Editing an antibody Fv against a lichenan-specific phosphotransferase IIA component

The target was the lichenan-specific phosphotransferase enzyme IIA component from Clostridium.

Target sequence: MDEINEIEFKLIMHSGNARSYAMEAIKEADKGNFKKANELLSEAKKELLNAQRSHSGIIQDEAAGKKIEITLLLMHSEDHLASSIIVVDLAKEIINIHQKYSKEEN

Starting Fv, numbered sequentially along each chain: VH: QVQLQESGPGLVQPSQSLSITCTVSGFSSTRSADHWVRQSPGKGLEWLGVIYSSGITDYNAAFISRLSISKDNSKSQVFFKMNSLQTNDTAIYFCVRDHVESFSFDYWGQGTLVTVSA VL: DVLMTQTPLSLPVSLGDQASISCRSSQTLKFYGGTTLLEWYLQKPGQSPKLLIYKESERASGVPDRFSGSGSGTDFTLKISRVEAADLGVYYCFQDLQLPLTFGGGTKLEIK

Modelled complex:
Amino acid sequence: MDEINEIEFKLIMHSGNARSYAMEAIKEADKGNFKKANELLSEAKKELLNAQRSHSGIIQDEAAGKKIEITLLLMHSEDHLASSIIVVDLAKEIINIHQKYSKEEN
Amino acid sequence: QVQLQESGPGLVQPSQSLSITCTVSGFSSTRSADHWVRQSPGKGLEWLGVIYSSGITDYNAAFISRLSISKDNSKSQVFFKMNSLQTNDTAIYFCVRDHVESFSFDYWGQGTLVTVSA
Amino acid sequence: DVLMTQTPLSLPVSLGDQASISCRSSQTLKFYGGTTLLEWYLQKPGQSPKLLIYKESERASGVPDRFSGSGSGTDFTLKISRVEAADLGVYYCFQDLQLPLTFGGGTKLEIK
Repeated sequence: MDEINEIEFKLIMHSGNARSYAMEAIKEADKGNFKKANELLSEAKKELLNAQRSHSGIIQDEAAGKKIEITLLLMHSEDHLASSIIVVDLAKEIINIHQKYSKEEN
Repeated sequence: QVQLQESGPGLVQPSQSLSITCTVSGFSSTRSADHWVRQSPGKGLEWLGVIYSSGITDYNAAFISRLSISKDNSKSQVFFKMNSLQTNDTAIYFCVRDHVESFSFDYWGQGTLVTVSA
Repeated sequence: DVLMTQTPLSLPVSLGDQASISCRSSQTLKFYGGTTLLEWYLQKPGQSPKLLIYKESERASGVPDRFSGSGSGTDFTLKISRVEAADLGVYYCFQDLQLPLTFGGGTKLEIK
């Protein structure tokens, strides 16, 4: 059985990748590399999409009346997804702040 | 310019395996995900699966028992293998690259026709 | 699976006409932040599909502004304001939100 391809592990991995890209994007924006920062933010958003693709099967099953077993691993994976959404949203705002200051100094 | 090109066997007998290689040329990105799509008269366009930059795969559930996607980044190649072919697997098989900005299939290979015939 | 239903299956037109192609999804295609992951592709005879519209209404690079995409809920429309010969072929809608990713059945745009 390949646990790395199970839904919970895919959610954790895609969510983690999204956070990593978002943090890199902030670092590039701090250096003034706004084209690269926005490319990295796009990578982060794509990883959130990949997480959603894996996640939606569980949501559809519950909406159809199937009982979903709640495990600590499932809860952990949902926490990763939720936190990564927040980090990506905040990274977007932090990049905007860096761009605003860059324009005001010039 | 980015190009994708499929290389496959053309003709396959029933119950045999299909292997197709997709070669990516031009400007290559290790962050792209690569998808496989087929087109047949009976079912139109069908998405088969994806391999992400990390090596993680997702497959269409209808094919998961007989489909394997892998890649070799050093050669800019993606590999498609499907077992136990039958005549209704006759189709044009495409490799397709998604892109992070549009979230869409921006680049398609030309497709390779695979005919499954007794 | 998300079912994508296109109408009509065939759309005969005269050059210069407006054309309208419909696509309906069996469930919402909204992603975080409100983005709708609905795409339109054109496949000309003997060619691979080519992206026209992504994220419901965004035109891909090089796509003329006579193509427009729109939608409401699970109903989506591709409009071509003035059909040219280069526009003939089969149009597919596509959802890019849920696995398996799914295409509509196609709409053939052809000359009367």

All structures and binding outcomes described here were predicted by computation, and none was measured.

The first mutant combined heavy-chain Phe103→Asp with light-chain Leu99→Asp. The phenylalanine had rested against target Lys45, Lys46 and Leu49, and the leucine against target Arg53. It ranked far worse than the starting design and could not be docked with confidence. Aspartate might seem to suit such basic neighbours, but lysine and arginine also have long aliphatic stems, and covering these may have mattered more.

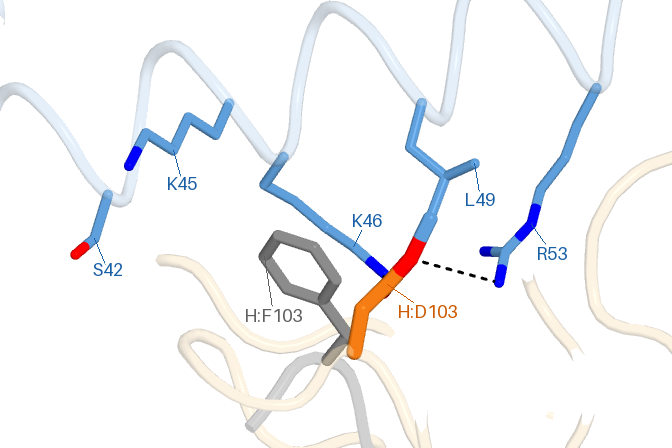
Heavy-chain Phe103→Asp, with the old side chain gray, the new one orange, and target Ser42, Lys45, Lys46, Leu49 and Arg53 blue. Dashes in these pictures mark polar contacts in a single prediction; the description keeps to bonds found in a majority of the models.

Heavy-chain Asp58→Ser came next, with heavy-chain Phe103→Ala. Asp58 had formed a salt bridge with target Lys10, while Phe103 covered the patch around target Leu49. This mutant also ranked far worse, with no reliable placement. Losing the charge pair, the ring or both could account for it.

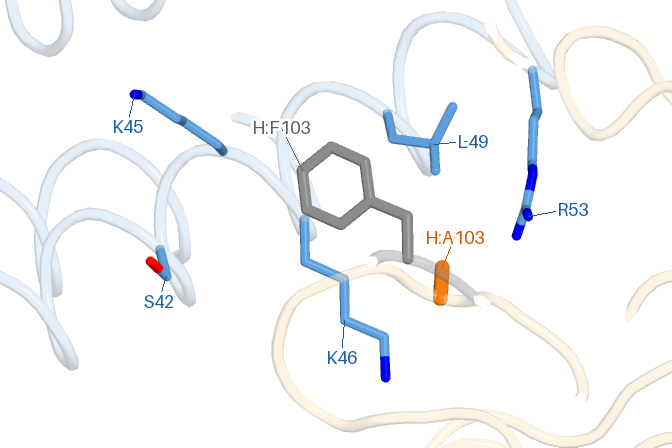
Heavy-chain Phe103→Ala among target Lys45, Lys46 and Leu49.

Heavy-chain Arg31→Gln and light-chain Leu101→Val altered residues lying against target Glu43 and Arg53, respectively. The ranking hardly moved, and the starting design was kept. The glutamine only grazed Glu43 and the valine made no lasting contact, suggesting that neither original contact contributed much.

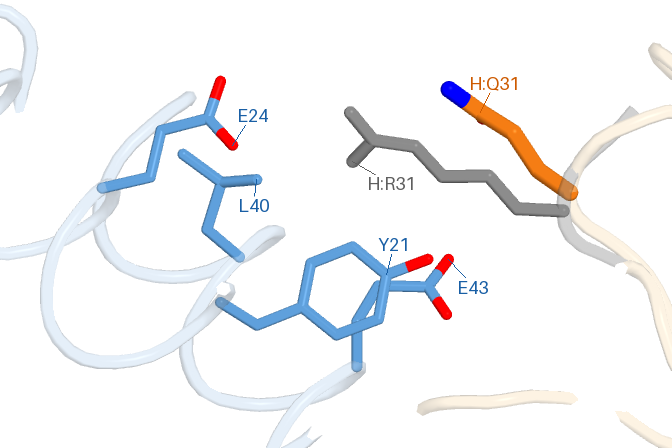
Heavy-chain Arg31→Gln near target Tyr21 and Glu43.

Heavy-chain Phe103→Tyr added a hydroxyl to the ring on target Lys45, Lys46 and Leu49, and light-chain Leu97→Gln replaced a side chain that met target Gln52. The pair ranked worse, and its binding geometry was uncertain. Both edits added polarity, perhaps where it was costly to bury, but there were no dependable contacts to test that idea.

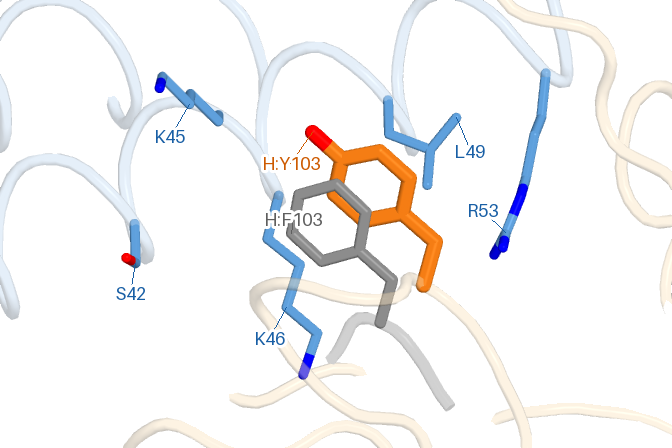
Heavy-chain Phe103→Tyr beside target Lys45, Lys46 and Leu49.

The next mutant carried light-chain Asp96→Thr and Gln98→Leu. Asp96 had held target Arg53 by a salt bridge and a backbone hydrogen bond, and Gln98 had lain on target Ser56 and hydrogen-bonded to Gln60. It ranked better and became the running best. Thr96 kept the backbone bond, and Leu98 kept only the Ser56 packing. Arg53 lost its packing with light-chain Leu101 but now paired with heavy-chain Asp98. Heavy-chain Arg31 also reached target Tyr21, and heavy-chain Asp58 bonded to target Ser54. The gain may have come from this wider resettling, with Arg53 trading one acidic partner for another.

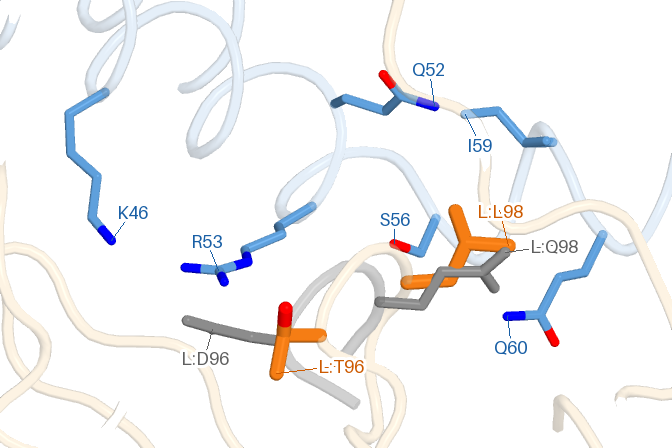
Light-chain Asp96→Thr and Gln98→Leu with target Arg53, Ser56 and Gln60.

On that background, heavy-chain Asp98→Glu lengthened the acid bridging target Lys46 and Arg53, and heavy-chain Phe103→Trp enlarged the ring on target Lys45, Lys46 and Leu49. The result ranked better, and both edits were carried forward. Glu98 retained the salt bridges and added packing on Lys46, Trp103 covered the same residues as before, and heavy-chain Arg31 gained a salt bridge to target Glu43. Longer reach and a broader nonpolar face plausibly improved the fit, though their shares could not be separated.

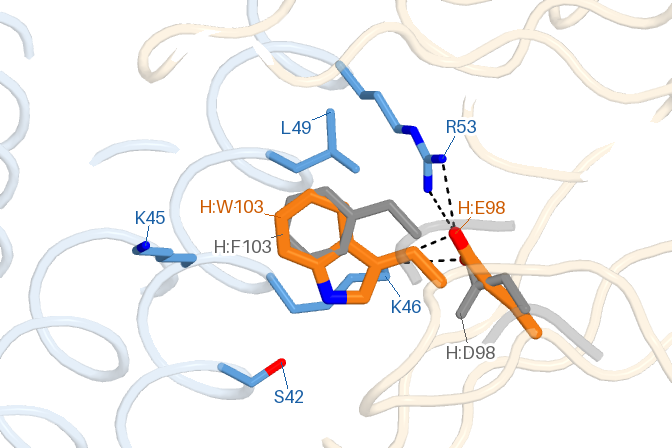
Heavy-chain Asp98→Glu and Phe103→Trp with target Lys45, Lys46, Leu49 and Arg53.

Heavy-chain Asp58→Thr was then paired with heavy-chain Phe105→Asp. Asp58 had engaged target Lys10 and Ser54, whereas Phe105 only brushed target Arg53. This mutant ranked far worse than the running best. Thr58 managed just a hydrogen bond to Lys10, Asp105 had no stable target contact, and heavy-chain Glu98 lost its bridge to Arg53. New hydrogen bonds elsewhere did not compensate. The missing salt bridges were a likely cause, although Phe105 may also have supported its own loop.

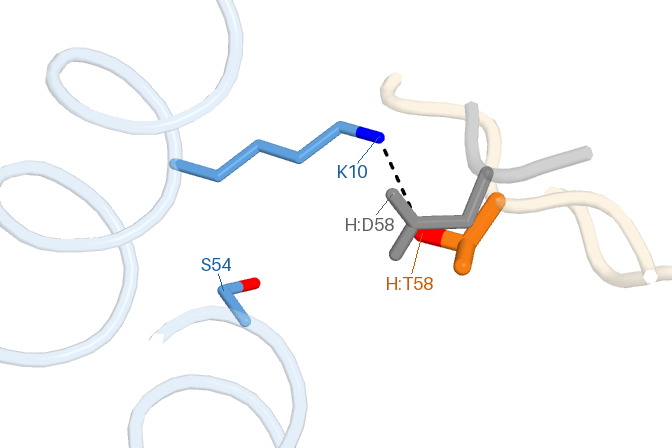
Heavy-chain Asp58→Thr beside target Lys10 and Ser54.

Heavy-chain Ser53→Ala changed a residue with no consistent target contact, and heavy-chain Ile56→Val trimmed one lying on target Lys10 and Met13. The ranking was about the same, and neither edit was kept. Ala53 stayed clear of the target and Val56 preserved the packing, so a smaller aliphatic group seemed sufficient.

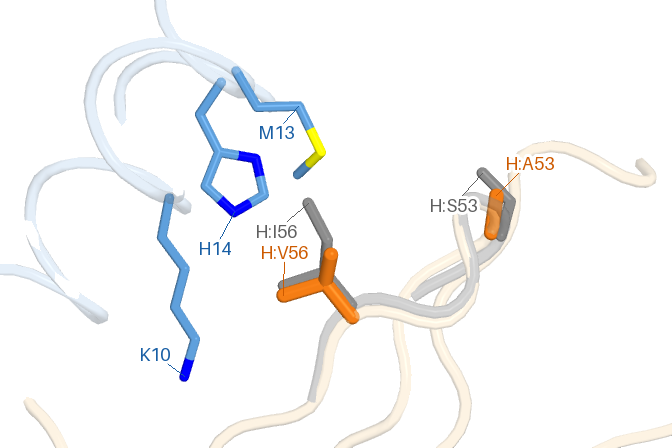
Heavy-chain Ser53→Ala and Ile56→Val near target Lys10, Met13 and His14.

Heavy-chain Glu98→Gln neutralised the partner of target Lys46 and Arg53, while light-chain Leu37→Phe enlarged a side chain touching target Leu49. Together they ranked far worse and gave no trustworthy pose. An amide cannot form salt bridges, and the ring may have crowded Leu49, so either edit could have been responsible.

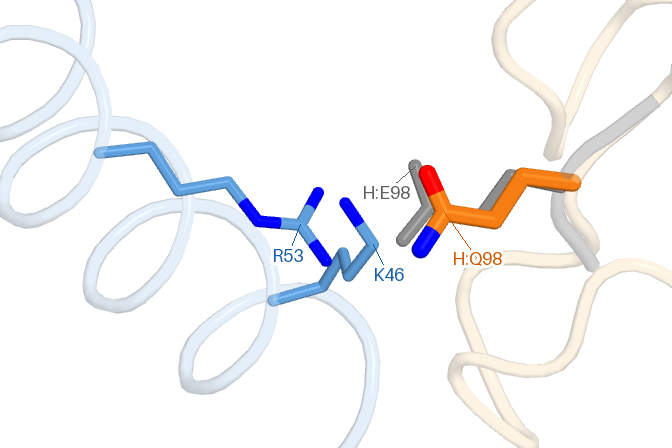
Heavy-chain Glu98→Gln, overlaid on the earlier design's pose, with target Lys46 and Arg53.

Light-chain Leu97→Ala and Leu101→Asn replaced leucines in only glancing contact, the first with target Leu49, Gln52 and Arg53 and the second with Arg53. The mutant ranked worse. Ala97 made a backbone hydrogen bond to Gln52 and Asn101 still skimmed Arg53, so the contacts offered little explanation. The leucines may have helped shape their loop.

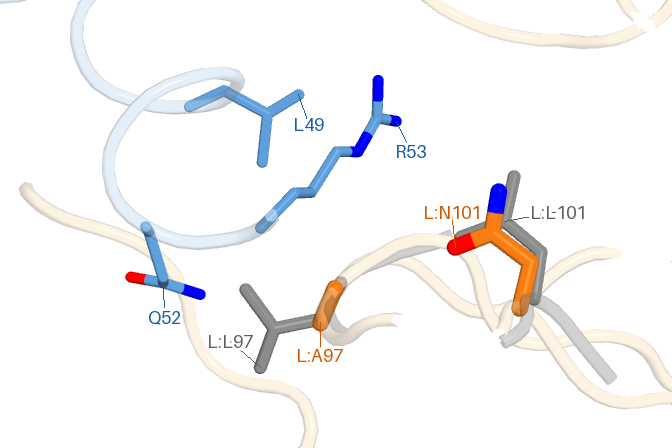
Light-chain Leu97→Ala and Leu101→Asn near target Leu49, Gln52 and Arg53.

Heavy-chain Ala33→Glu and Ser54→Glu lengthened residues that had made no regular contact with the target. This pair ranked better and became the running best. Glu33 formed a salt bridge with target Lys46 and hydrogen-bonded to Asn50, while Glu54 lay on target Met13 and hydrogen-bonded to Asn17. Heavy-chain Trp103 also gained a bond to target Ser42, and light-chain Tyr32 one to target Asp89. Reaching these partners apparently outweighed placing both new acids near target Glu47.

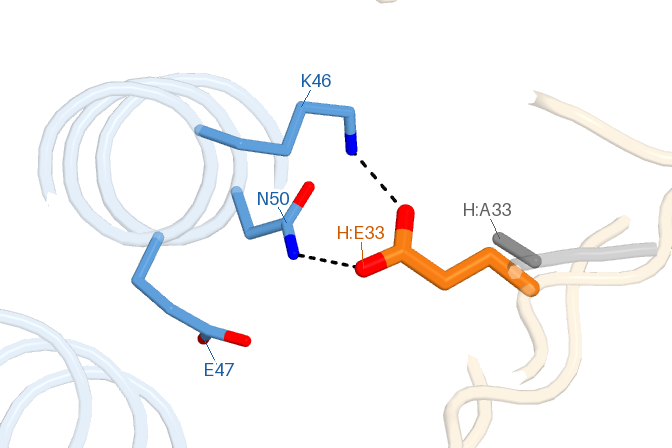
Heavy-chain Ala33→Glu with target Lys46, Glu47 and Asn50.

Light-chain Phe31→Leu came with light-chain Leu97→Met. The ring had sat on target Leu48, Leu49 and Gln52, and Leu97 had lightly touched target Leu49, Gln52 and Arg53. A worse ranking followed. Leu31 lost Leu48 and scarcely reached Leu49 and Gln52, and Met97 only grazed Arg53. Thinner coverage of this largely hydrophobic patch was the likeliest reason.

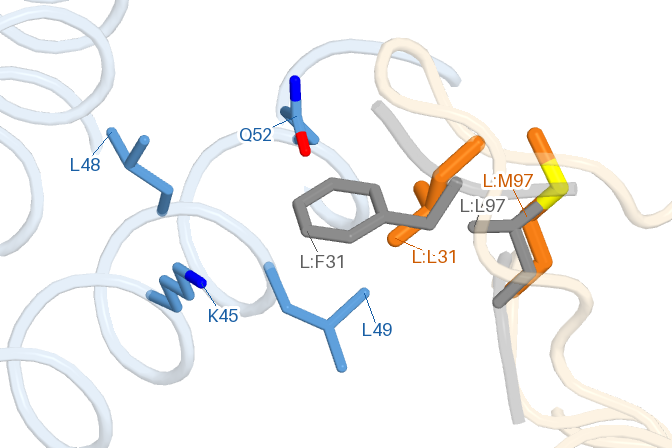
Light-chain Phe31→Leu and Leu97→Met with target Leu48, Leu49 and Gln52.

Heavy-chain Phe105→Tyr and light-chain Leu99→Arg both bordered target Arg53, which Phe105 had brushed and Leu99 had packed against. The combination ranked far worse. Tyr105 hydrogen-bonded to Arg53, but Arg99 brought its own positive charge alongside, and heavy-chain Asp58 lost hold of target Ser54. Repulsion between the arginines probably contributed, though the added hydroxyl could not be cleared of blame.

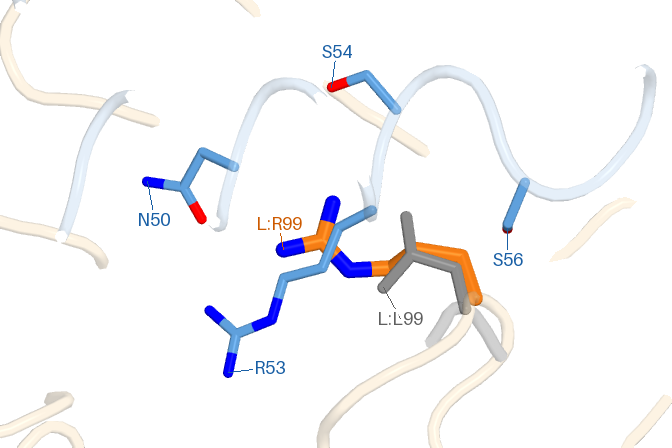
Light-chain Leu99→Arg beside target Arg53, Ser54 and Ser56.

Heavy-chain Glu54→Gln was tried with heavy-chain Ile56→Val. Glu54 had contacted target Met13 and Asn17 close to Glu47, and Ile56 had rested on target Lys10 and Met13. The mutant ranked about level with the running best, which stayed in place. Val56 again kept the packing, while Gln54 made only faint contact with Met13 and Asn17. Relief from repulsion by Glu47 may have offset the lost hydrogen bond.

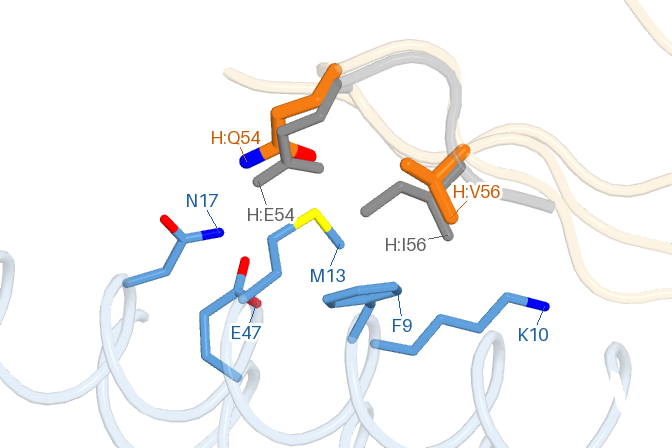
Heavy-chain Glu54→Gln and Ile56→Val with target Lys10, Met13, Asn17 and Glu47.

Light-chain Phe31→Ile and Tyr32→Phe changed neighbouring aromatics. Phe31 had covered target Leu48, Leu49 and Gln52, and Tyr32 had lain on target Leu48, Ile85 and Asp89, hydrogen-bonding to the last. They ranked worse. Ile31, like leucine before it, made only marginal contact, and Phe32 lost the Asp89 bond and settled on target Gln52, Leu81 and Ile85. Losing the ring at 31, the hydroxyl at 32 or both probably loosened this edge.

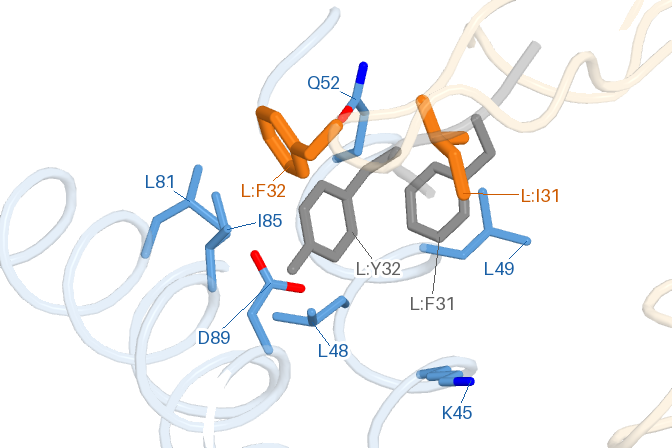
Light-chain Phe31→Ile and Tyr32→Phe with target Leu48, Leu49, Gln52, Ile85 and Asp89.

Heavy-chain Glu33→Gln removed the charge from the residue bound to target Lys46 and Asn50, and heavy-chain Ile56→Leu reshaped the one on target Lys10 and Met13. The ranking was essentially unchanged, and the edits were not retained. Gln33 hydrogen-bonded to Lys46 and Asn50 without the clash of charge with target Glu47, and Leu56 lay on target Phe9 and Met13. Reach and hydrogen bonding seemed to matter more than charge at 33.

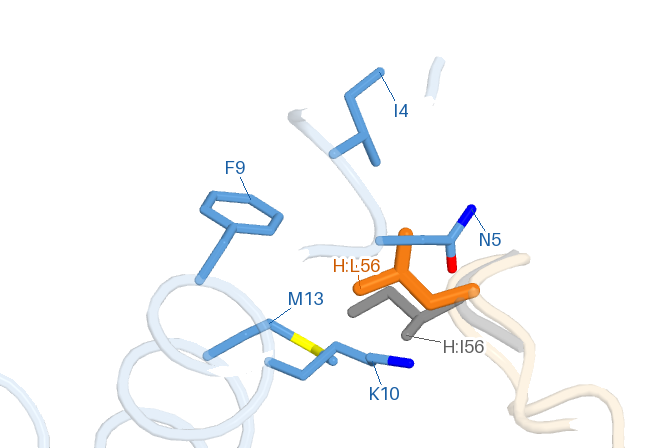
Heavy-chain Ile56→Leu with target Phe9, Lys10 and Met13.

Heavy-chain Tyr52→Pro was combined with light-chain Leu99→Phe. Tyr52 had leaned on target His14 and Asn50, and Leu99 had lain along target Arg53, with a backbone hydrogen bond to Ser56. This mutant ranked worse. Pro52 made no sustained contact, Phe99 still packed on Arg53 and bonded to it backbone to backbone, and heavy-chain Arg31 let go of target Tyr21. The missing tyrosine ring, or a loop distorted by proline, seemed the more likely cause.

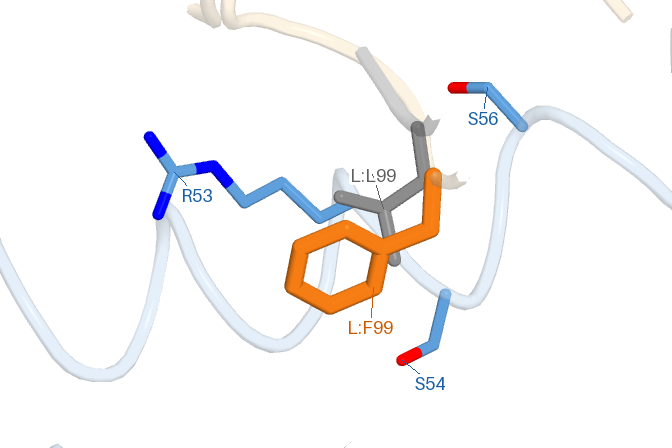
Light-chain Leu99→Phe with target Arg53, Ser54 and Ser56.

The best design overall carried heavy-chain Ala33→Glu, Ser54→Glu, Asp98→Glu and Phe103→Trp, with light-chain Asp96→Thr and Gln98→Leu. It ranked far better than the start, and its interface was predicted with confidence.

Final sequence: VH: QVQLQESGPGLVQPSQSLSITCTVSGFSSTRSEDHWVRQSPGKGLEWLGVIYSEGITDYNAAFISRLSISKDNSKSQVFFKMNSLQTNDTAIYFCVREHVESWSFDYWGQGTLVTVSA VL: DVLMTQTPLSLPVSLGDQASISCRSSQTLKFYGGTTLLEWYLQKPGQSPKLLIYKESERASGVPDRFSGSGSGTDFTLKISRVEAADLGVYYCFQTLLLPLTFGGGTKLEIK

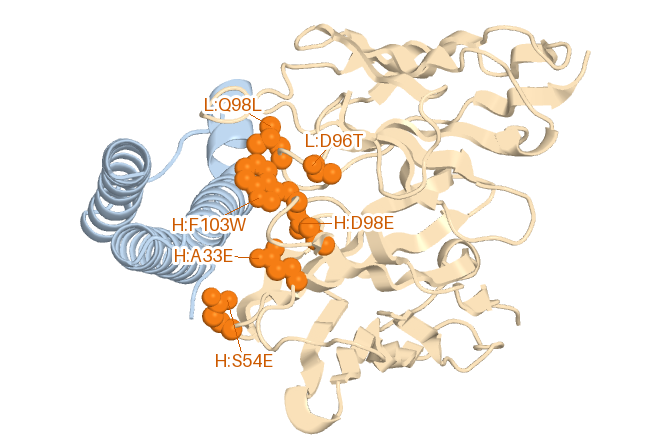
The whole final complex, with the target pale blue, the binder pale orange and side chains that differ from the start shown as orange spheres.

Since every edit came in a pair, the preferences at single positions remained inferences. The predictions favoured broad nonpolar cover along the target helix from Lys45 to Arg53: tryptophan at heavy-chain 103, phenylalanine at light-chain 31, and leucine at light-chain 37 and 99. They favoured acids at heavy-chain 98, between target Lys46 and Arg53, and at heavy-chain 58, against target Lys10, while threonine sufficed at light-chain 96. Tyrosines suited heavy-chain 52, on target His14 and Asn50, and light-chain 32, by target Asp89. Heavy-chain 33 and 54 did well with long polar side chains, glutamate or glutamine, and heavy-chain 56 accepted isoleucine, valine or leucine.

The predictions argued against neutralising heavy-chain 58 or 98, giving up those aromatic rings, adding a hydroxyl at heavy-chain 103, or putting either charge at light-chain 99. They also favoured leaving heavy-chain Phe105 and light-chain Leu97 alone, little as these touched the target.